# Minibinder interface review: bacterial glutamyl-tRNA amidotransferase

Target, a bacterial glutamyl-tRNA amidotransferase sequence that may be one domain of the protein: MDVDGIGYGKMLRDDLKSALKEALKAGDSKKLSTLRLITAALKDRDIAARSKGNNDGINDDELLSMLQTMIKQRQESAKLYREGNRDELADAEEGEIITIRQFLPKQLDDAEVKEAIRTAMAETGAESVKDMGKVMGFLKEKYAGRMDFAAASASVKKLLLG

Starting design, a 90-residue minibinder: PSEFDEVIDVLIEILRQFRDNRRIRRLLLEIRREFRKASNIPRSTFKSIMKILVKIAKGGNFDVSEVIEELEQVLYVLRRAREEEEEEEE

Computed backbone of the complex, before any changes:
Amino acid sequence: MDVDGIGYGKMLRDDLKSALKEALKAGDSKKLSTLRLITAALKDRDIAARSKGNNDGINDDELLSMLQTMIKQRQESAKLYREGNRDELADAEEGEIITIRQFLPKQLDDAEVKEAIRTAMAETGAESVKDMGKVMGFLKEKYAGRMDFAAASASVKKLLLG
Amino acid sequence: PSEFDEVIDVLIEILRQFRDNRRIRRLLLEIRREFRKASNIPRSTFKSIMKILVKIAKGGNFDVSEVIEELEQVLYVLRRAREEEEEEEE
Repeated sequence: MDVDGIGYGKMLRDDLKSALKEALKAGDSKKLSTLRLITAALKDRDIAARSKGNNDGINDDELLSMLQTMIKQRQESAKLYREGNRDELADAEEGEIITIRQFLPKQLDDAEVKEAIRTAMAETGAESVKDMGKVMGFLKEKYAGRMDFAAASASVKKLLLG
Repeated sequence: PSEFDEVIDVLIEILRQFRDNRRIRRLLLEIRREFRKASNIPRSTFKSIMKILVKIAKGGNFDVSEVIEELEQVLYVLRRAREEEEEEEE
């Protein structure tokens, strides 16, 4: 049992198991293949975490970040495939993205990210770059798995400098 | 151009073989980006790069670490070709 009795990561791991069962029952080989890729990536990350002394495996934020990375990599690969006129390979990548996205909360669009940043700066009272940690802490607490925090960090920095 | 199309085809074949290796995927995308930025790559340099990429793409029993080393060499050569191009623009 996790600290607060309900952890997104534990629920997500159970959701993955359930989705695997449902894909098997439905004979949905494409979804099953993608779910196996997600499960394998999670296992690899848990093994790496254990080698660093974390016997519990990756936490909720790391799990969400893993899924976002998997999507980003597939988006970039789909672009390469389309440049090579391999639309069938690009479509396969995009199909995997659809399956992976089922395990992420709804993503904020650019306008929503801008408003979230404005709200975070207001709520933390941020006035300068030394307040970056407070702003990013607020964003990560409230919007875990819903935005690209590396991109958001760059935007926050620009706003605090300018 | 047909040379860029050849590069894209070879990169796609390597990506298909190593699609779940994060480092190889990243190197392939960086190589593609460098080819796109380079307007004039010397013909001898292009041939050397393609020989390496085609060898990887045709496969066989390549060690993943060997593939990474070869892709890093390709990227290094491309970046040097860009630096020479920038010097000529002075």

The site is mostly helical. Target L80 and Y81 offer nonpolar surface, with Q73, R74, E76 and S77 to one side and E83, G84 and loop residue R86 to the other. Acidic E93 and E96 lie nearby. The binder meets the site with helix 1, helix 2 and the loop between them. Below, residues numbered up to 36 are the binder's, and those from 37 upward are the target's.

Every structure and binding change here is a computational prediction, not an experimental observation. Each mutant is built on, and compared with, the best design so far, called the current lead.

## The two helices and their connecting loop

L11H/R19L ranks lower than the starting design. Binder L11, in helix 1, only grazes target L80, while R19 in the loop forms salt bridges with target E93 and E96. The mutant has no reliably predicted pose, so its contacts are unknown. Leucine cannot pair with those carboxylates, which is a plausible cost, although the more polar histidine may also contribute.

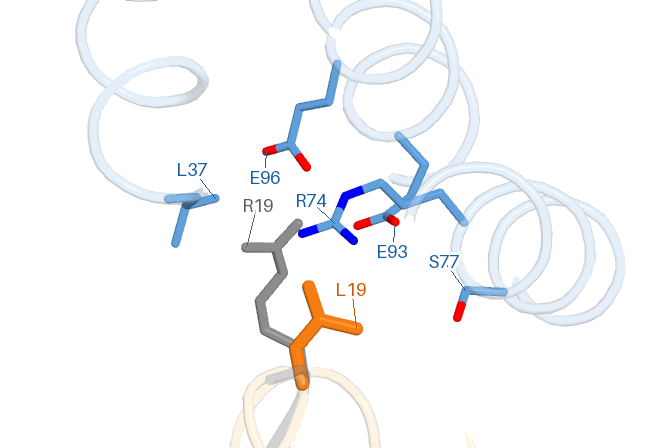
R19L superposed on the lead's pose near target E93 and E96, with the old side chain gray, the new one orange and target residues blue. In every panel, a dashed line is a polar contact in that particular model; the discussion ignores those that don't recur across predictions.

With I8K/I12E, predicted affinity falls. Both isoleucines belong to helix 1: I8 rests on target L80, and I12 on L80 and Y81. No dependable binding arrangement emerges for the mutant. Charged groups are costly to bury against leucine and an aromatic ring, so the pair probably suits this patch poorly.

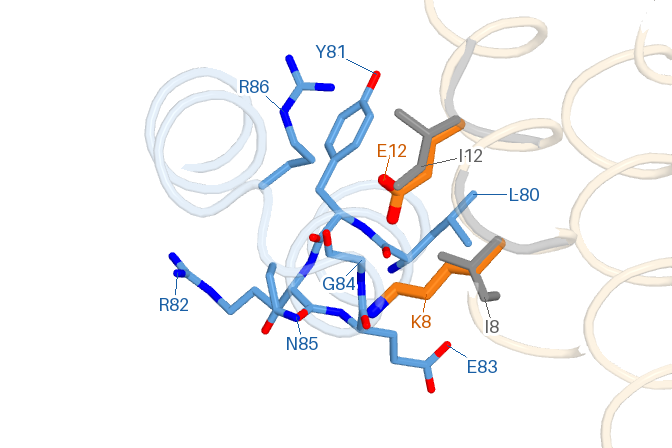
I8K/I12E superposed on the lead's pose, with target L80, Y81, E83 and R86.

R16Y/R25I also ranks lower. In helix 1, R16 makes only marginal contact with target Y81. R25, in helix 2, lies against target Q73 and hydrogen-bonds to S77, although it is close to the like-charged R74. The mutant's placement is uncertain. Isoleucine would relieve that repulsion but give up the hydrogen bond, and its effect cannot be separated from the tyrosine's.

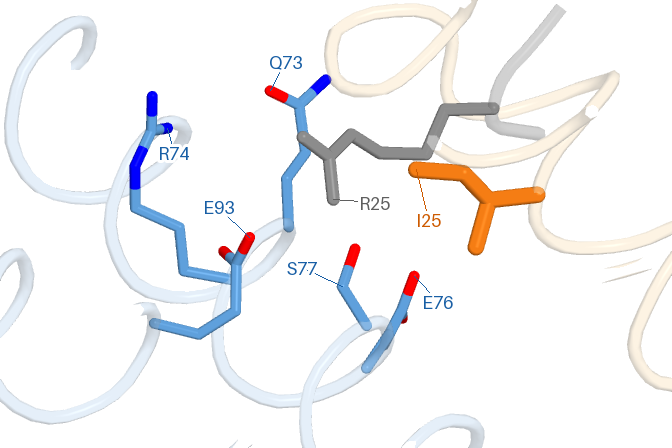
R25I among target Q73, R74, S77 and E93.

Predicted affinity drops for I12L/L29S. In the lead, I12 covers target L80 and Y81, and L29 in helix 2 leans on target E76. Again the complex cannot be modelled with confidence. Leucine keeps the nonpolar character but branches differently, while serine shortens the reach toward E76, and either could disturb the fit. The starting design remains the lead.

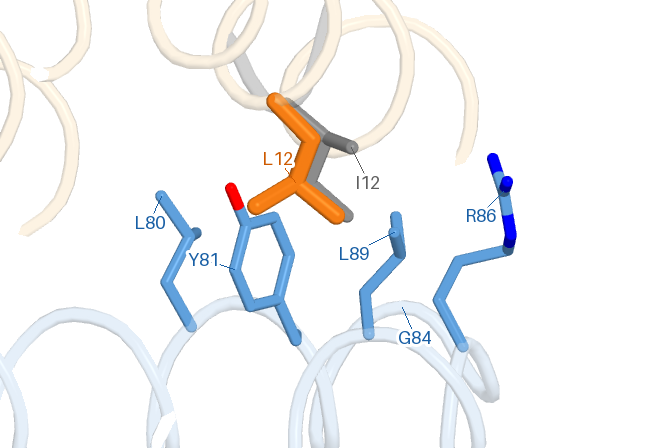
I12L superposed on the lead's pose beside target L80 and Y81.

## Helix 2 near target Q73 and R74

R22E ranks far higher and becomes the current lead. The original arginine, early in helix 2, only brushes target T69 and Q73, whereas the glutamate forms a salt bridge with target R74. Other contacts appear too: binder I8 packs against E83, L11 against L80 and R25 against R74. The likely explanation is charge matching. Binder R25 already sits close to R74, and replacing a second arginine with an acid gives this crowded positive region a counter-charge.

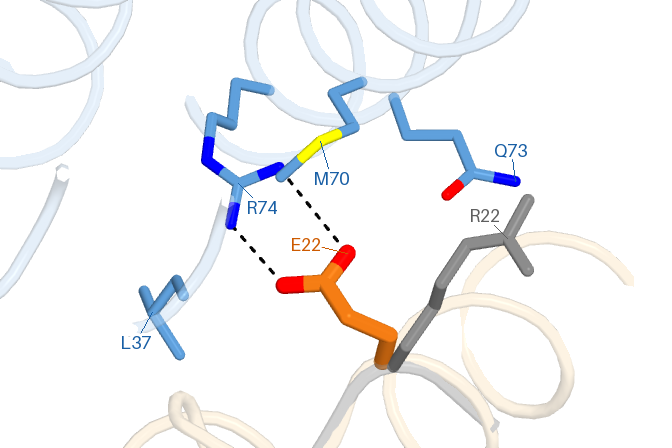
R22E near target M70, Q73 and R74, with the earlier binder superposed on the mutant's pose.

E22A/L29Y lowers predicted affinity. Alanine loses the salt bridge to target R74 and scarcely reaches Q73. At position 29, leucine touches both target Q73 and E76, but tyrosine keeps only E76. The decline fits the value of an acid at 22, though the bulky ring may add its own penalty.

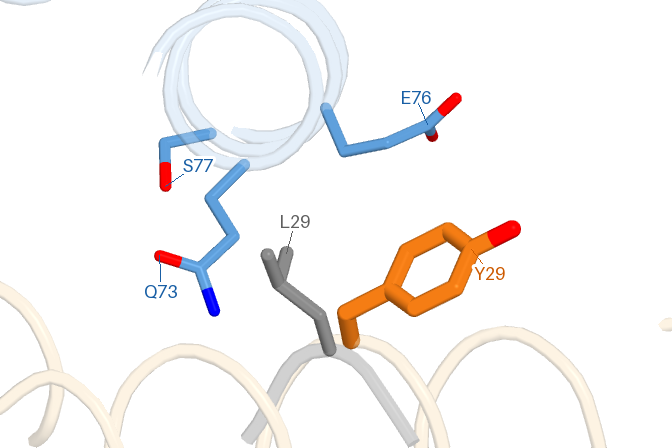
L29Y beside target Q73, E76 and S77.

## The loop and the helical turns around it

R19I ranks far lower. This single substitution removes the loop arginine that bridges target E93 and E96, and the mutant has no trustworthy pose. A short hydrocarbon side chain offers the two acids neither charge nor hydrogen bonds. Together with the earlier mutant containing R19L, this suggests that the arginine helps hold the binder in place.

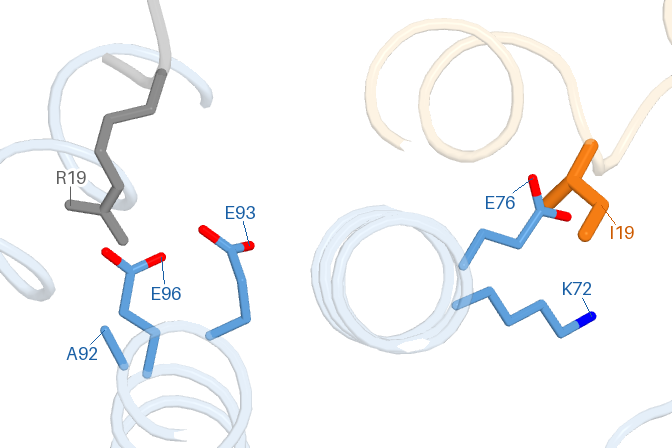
R19I superposed on the lead's pose near target A92, E93 and E96.

For F18L/L29N, predicted affinity falls sharply. F18, in helix 1, has no consistent contact with the target, while L29 lies against target Q73 and E76. The mutant's binding arrangement is unresolved, and the contacts do not identify the cause. The phenylalanine might support the binder's own fold, but this pair cannot distinguish that from an effect at 29.

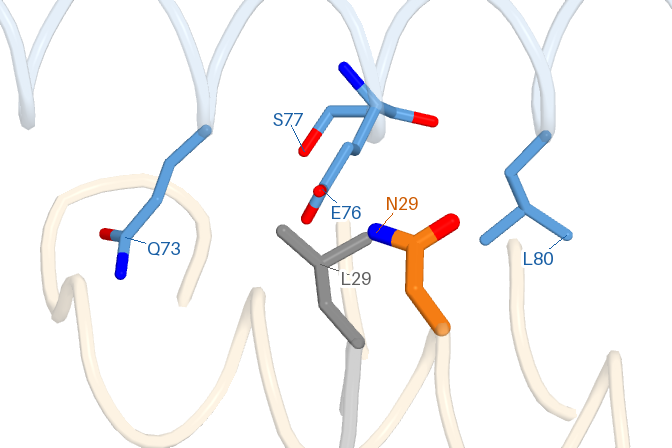
L29N with target Q73, E76, S77 and L80.

L15F ranks much lower. The helix 1 leucine sits against target S77 and Y81, and phenylalanine contacts L80 and Y81 instead. Neighboring contacts disappear: binder I8 leaves E83, L11 leaves L80 and I12 leaves G84. A new salt bridge from binder R25 to target E96 does not compensate. The larger, rigid ring appears to push helix 1 out of its close fit.

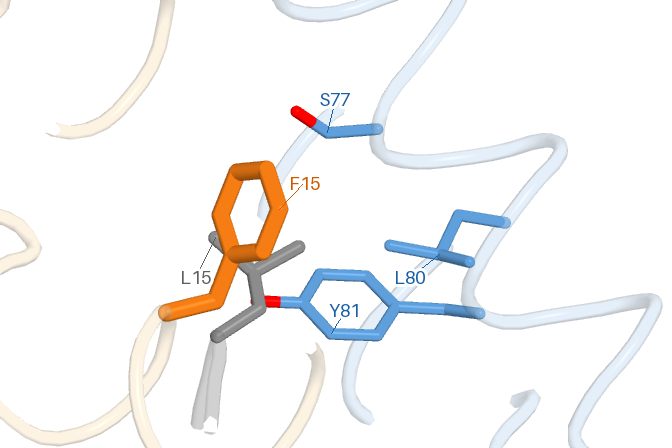
L15F against target S77, L80 and Y81.

F4I/L15F likewise brings a large fall in predicted affinity. F4, near the start of helix 1, has only a glancing contact with target E83, and L15 again gives up its place on S77 and Y81. This time no pose is reliable. L15F alone produces a large drop, so it could account for the result, and little can be inferred about F4I.

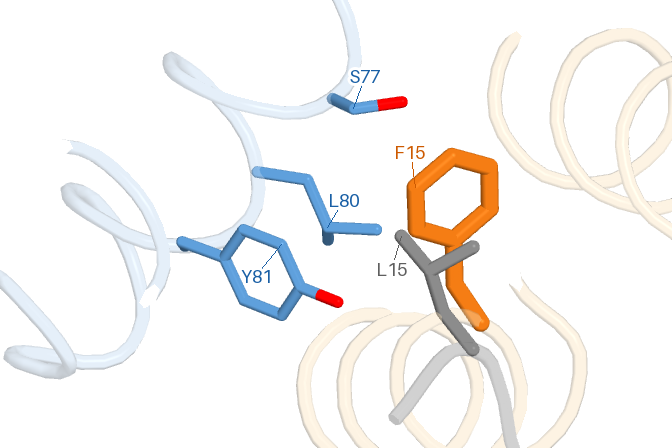
L15F, from F4I/L15F, superposed on the lead's pose near target S77, L80 and Y81.

R25G ranks far below the lead. Here R25 packs against target R74, hydrogen-bonds to S77 and forms a salt bridge with E93. Glycine can make none of these side-chain interactions, and the mutant cannot be placed with confidence. The arginine's contacts seem to outweigh its repulsion from R74, although glycine may also destabilize helix 2.

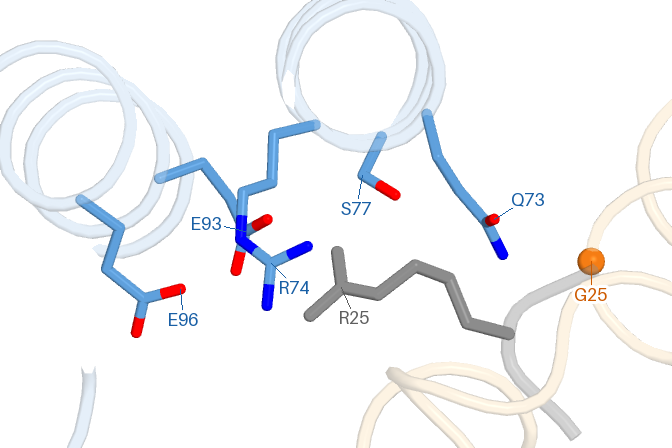
R25G among target R74, S77, E93 and E96.

## Contacts on either side of target L80 and Y81

With I12A/L29N, predicted affinity rises, and this mutant becomes the current lead, retaining R22E. I12 had contacted target L80, Y81, G84 and R86, whereas alanine touches only Y81. N29 keeps the leucine's contact with target E76 and adds hydrogen bonds to S77 and to both the side chain and backbone of Q73. Elsewhere binder I8 loses L80, but F4 gains target E83, E13 forms a salt bridge with R86, and R16 gains a backbone hydrogen bond with Y81.

A smaller residue at 12 may let helix 1 settle differently, while an amide suits the polar surface facing 29. Neither substitution is tested alone. L29N also appears in the much lower-ranked F18L/L29N, so either F18L is responsible there or the asparagine's value depends on its context.

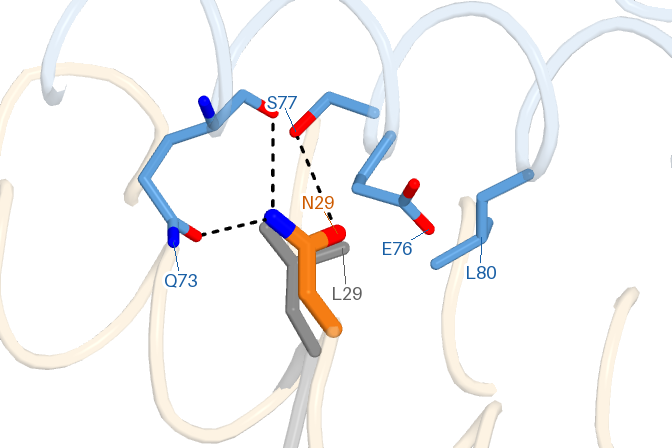
L29N, from I12A/L29N, facing target Q73, E76, S77 and L80.

## Helix 1 near the target's G84 and R86

D9Q ranks about level with the lead and is not carried forward. The aspartate hardly reaches target G84, while the longer glutamine rests against it and hydrogen-bonds to its backbone. A bond at the edge of the interface may do little more than replace one made with water.

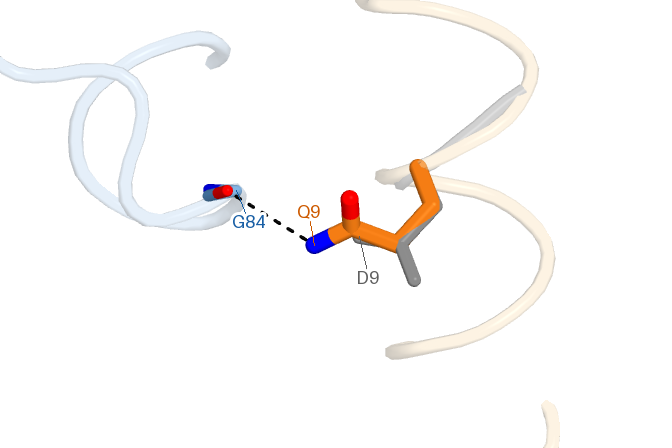
D9Q next to target G84.

E13D/R16E leaves predicted affinity essentially unchanged. The shorter acid at 13 still pairs with target R86. E16 keeps the backbone hydrogen bond with target Y81 and the packing against L89, and it removes a positive charge from beside R86. Binder D9 gains a backbone hydrogen bond with R86, A12 packs against R86, and R25 pairs with E96. These contacts do not explain the absence of a gain, but both positions seem to have some latitude. The lead stays as it is.

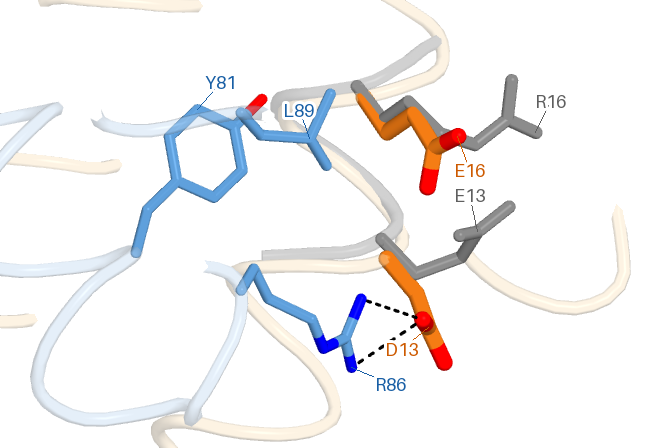
E13D/R16E with target Y81, R86 and L89.

D9Q/E13D makes no clear difference to the ranking either. Q9 again packs against target G84 and bonds to its backbone, and now also hydrogen-bonds to R86. D13 preserves the salt bridge with R86. Additional polar contacts along this loop bring no evident benefit, and neither substitution is kept.

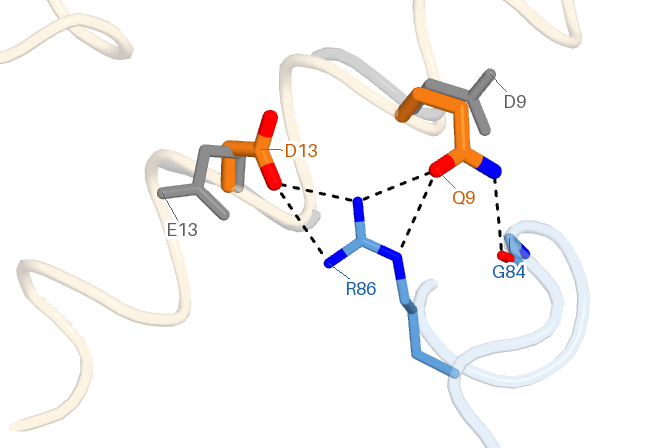
D9Q/E13D beside target G84 and R86.

## Helix 2 along target E76 and E83

N29D sends predicted affinity steeply down. Aspartate has nearly the shape of asparagine and still touches target E76, but it places a negative charge beside that acid and loses the hydrogen bonds to Q73 and S77. Binder R25 and R26 also lose contact with Q73, and F4 with E83, while L15 gains L80. Repulsion and the loss of the amide's hydrogen-bond donor probably act together.

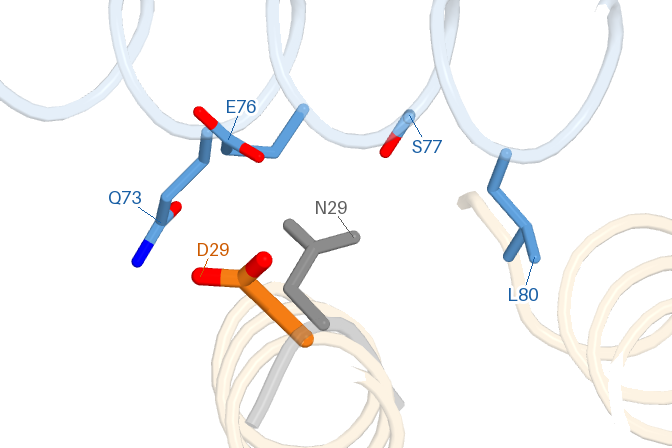
N29D near target Q73, E76 and S77.

R32A ranks about the same as the lead and is not adopted. The arginine forms salt bridges with target E76 and E83 and lies across L80, which alanine only skims. Binder I8 regains L80 and F4 loses E83, while R36 moves against target K79 despite their like charges. The lost salt bridges may be too exposed to contribute much, or the repacking may offset their loss.

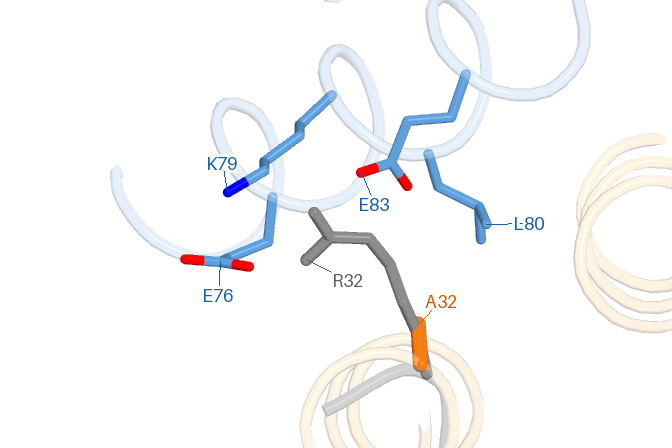
R32A with target E76, K79, L80 and E83.

R16L/R32E ranks far lower. L16 preserves the backbone hydrogen bond with target Y81 and the contact with L89, without the arginine's repulsion from R86. E32 still lies on target L80, but loses both salt bridges and sits near the like-charged E83. Binder N29 loses its bond to S77, F4 loses E83, and R36 comes close to target K79. Since alanine is tolerated at 32, the added negative charge is a likelier cause than the missing arginine, though R16L may share responsibility.

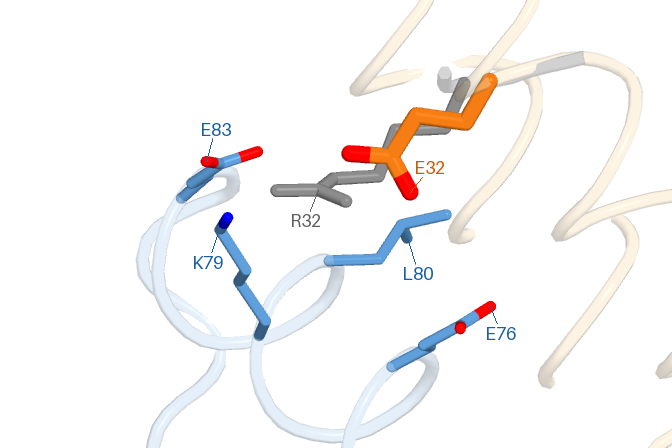
R32E, from R16L/R32E, near target E76, K79, L80 and E83.

## The resulting design and what the target wants

The best design carries I12A/R22E/L29N. It ranks far higher than the starting design, and its interface is predicted with confidence.

Final sequence: PSEFDEVIDVLAEILRQFRDNERIRRLLNEIRREFRKASNIPRSTFKSIMKILVKIAKGGNFDVSEVIEELEQVLYVLRRAREEEEEEEE

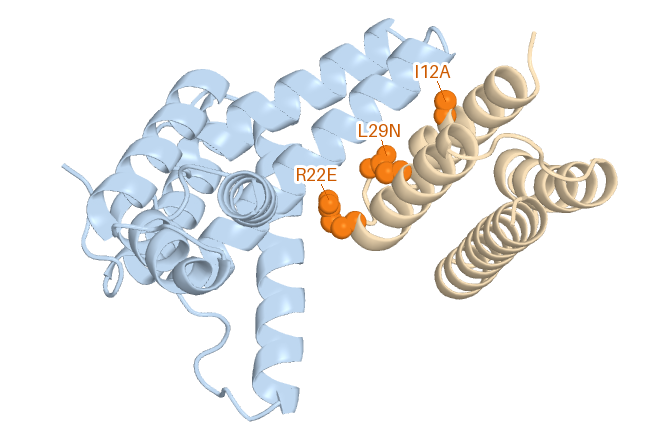
The whole final complex, with the target pale blue, the binder pale orange and the side chains that differ from the start as orange spheres.

The predictions favor specific charge pairing around the binder's loop and the start of helix 2. Single substitutions support an acid at 22 for target R74, arginine at 19 for E93 and E96, and arginine at 25 for S77 and E93. Hydrophobic replacements at 19, glycine at 25 and a return to arginine at 22 are best avoided.

On helix 1, the predictions favor modest nonpolar side chains against target L80 and Y81: leucine at 11, leucine rather than phenylalanine at 15, and no charged pair at 8 and 12. Alanine at 12 is favored in combination with asparagine at 29, whose neutral amide bonds to target Q73 and S77. An acid at 29, beside E76, is strongly disfavored, and one at 32, beside E83, probably is too. F18 is prudent to keep, although its role is unresolved.

The edges allow more freedom. Position 9 accepts aspartate or glutamine, 13 pairs with target R86 through either acid, 16 accepts glutamate alongside D13, and 32 tolerates alanine. Extra contacts along the target's G84 and R86 give no clear rise in predicted affinity.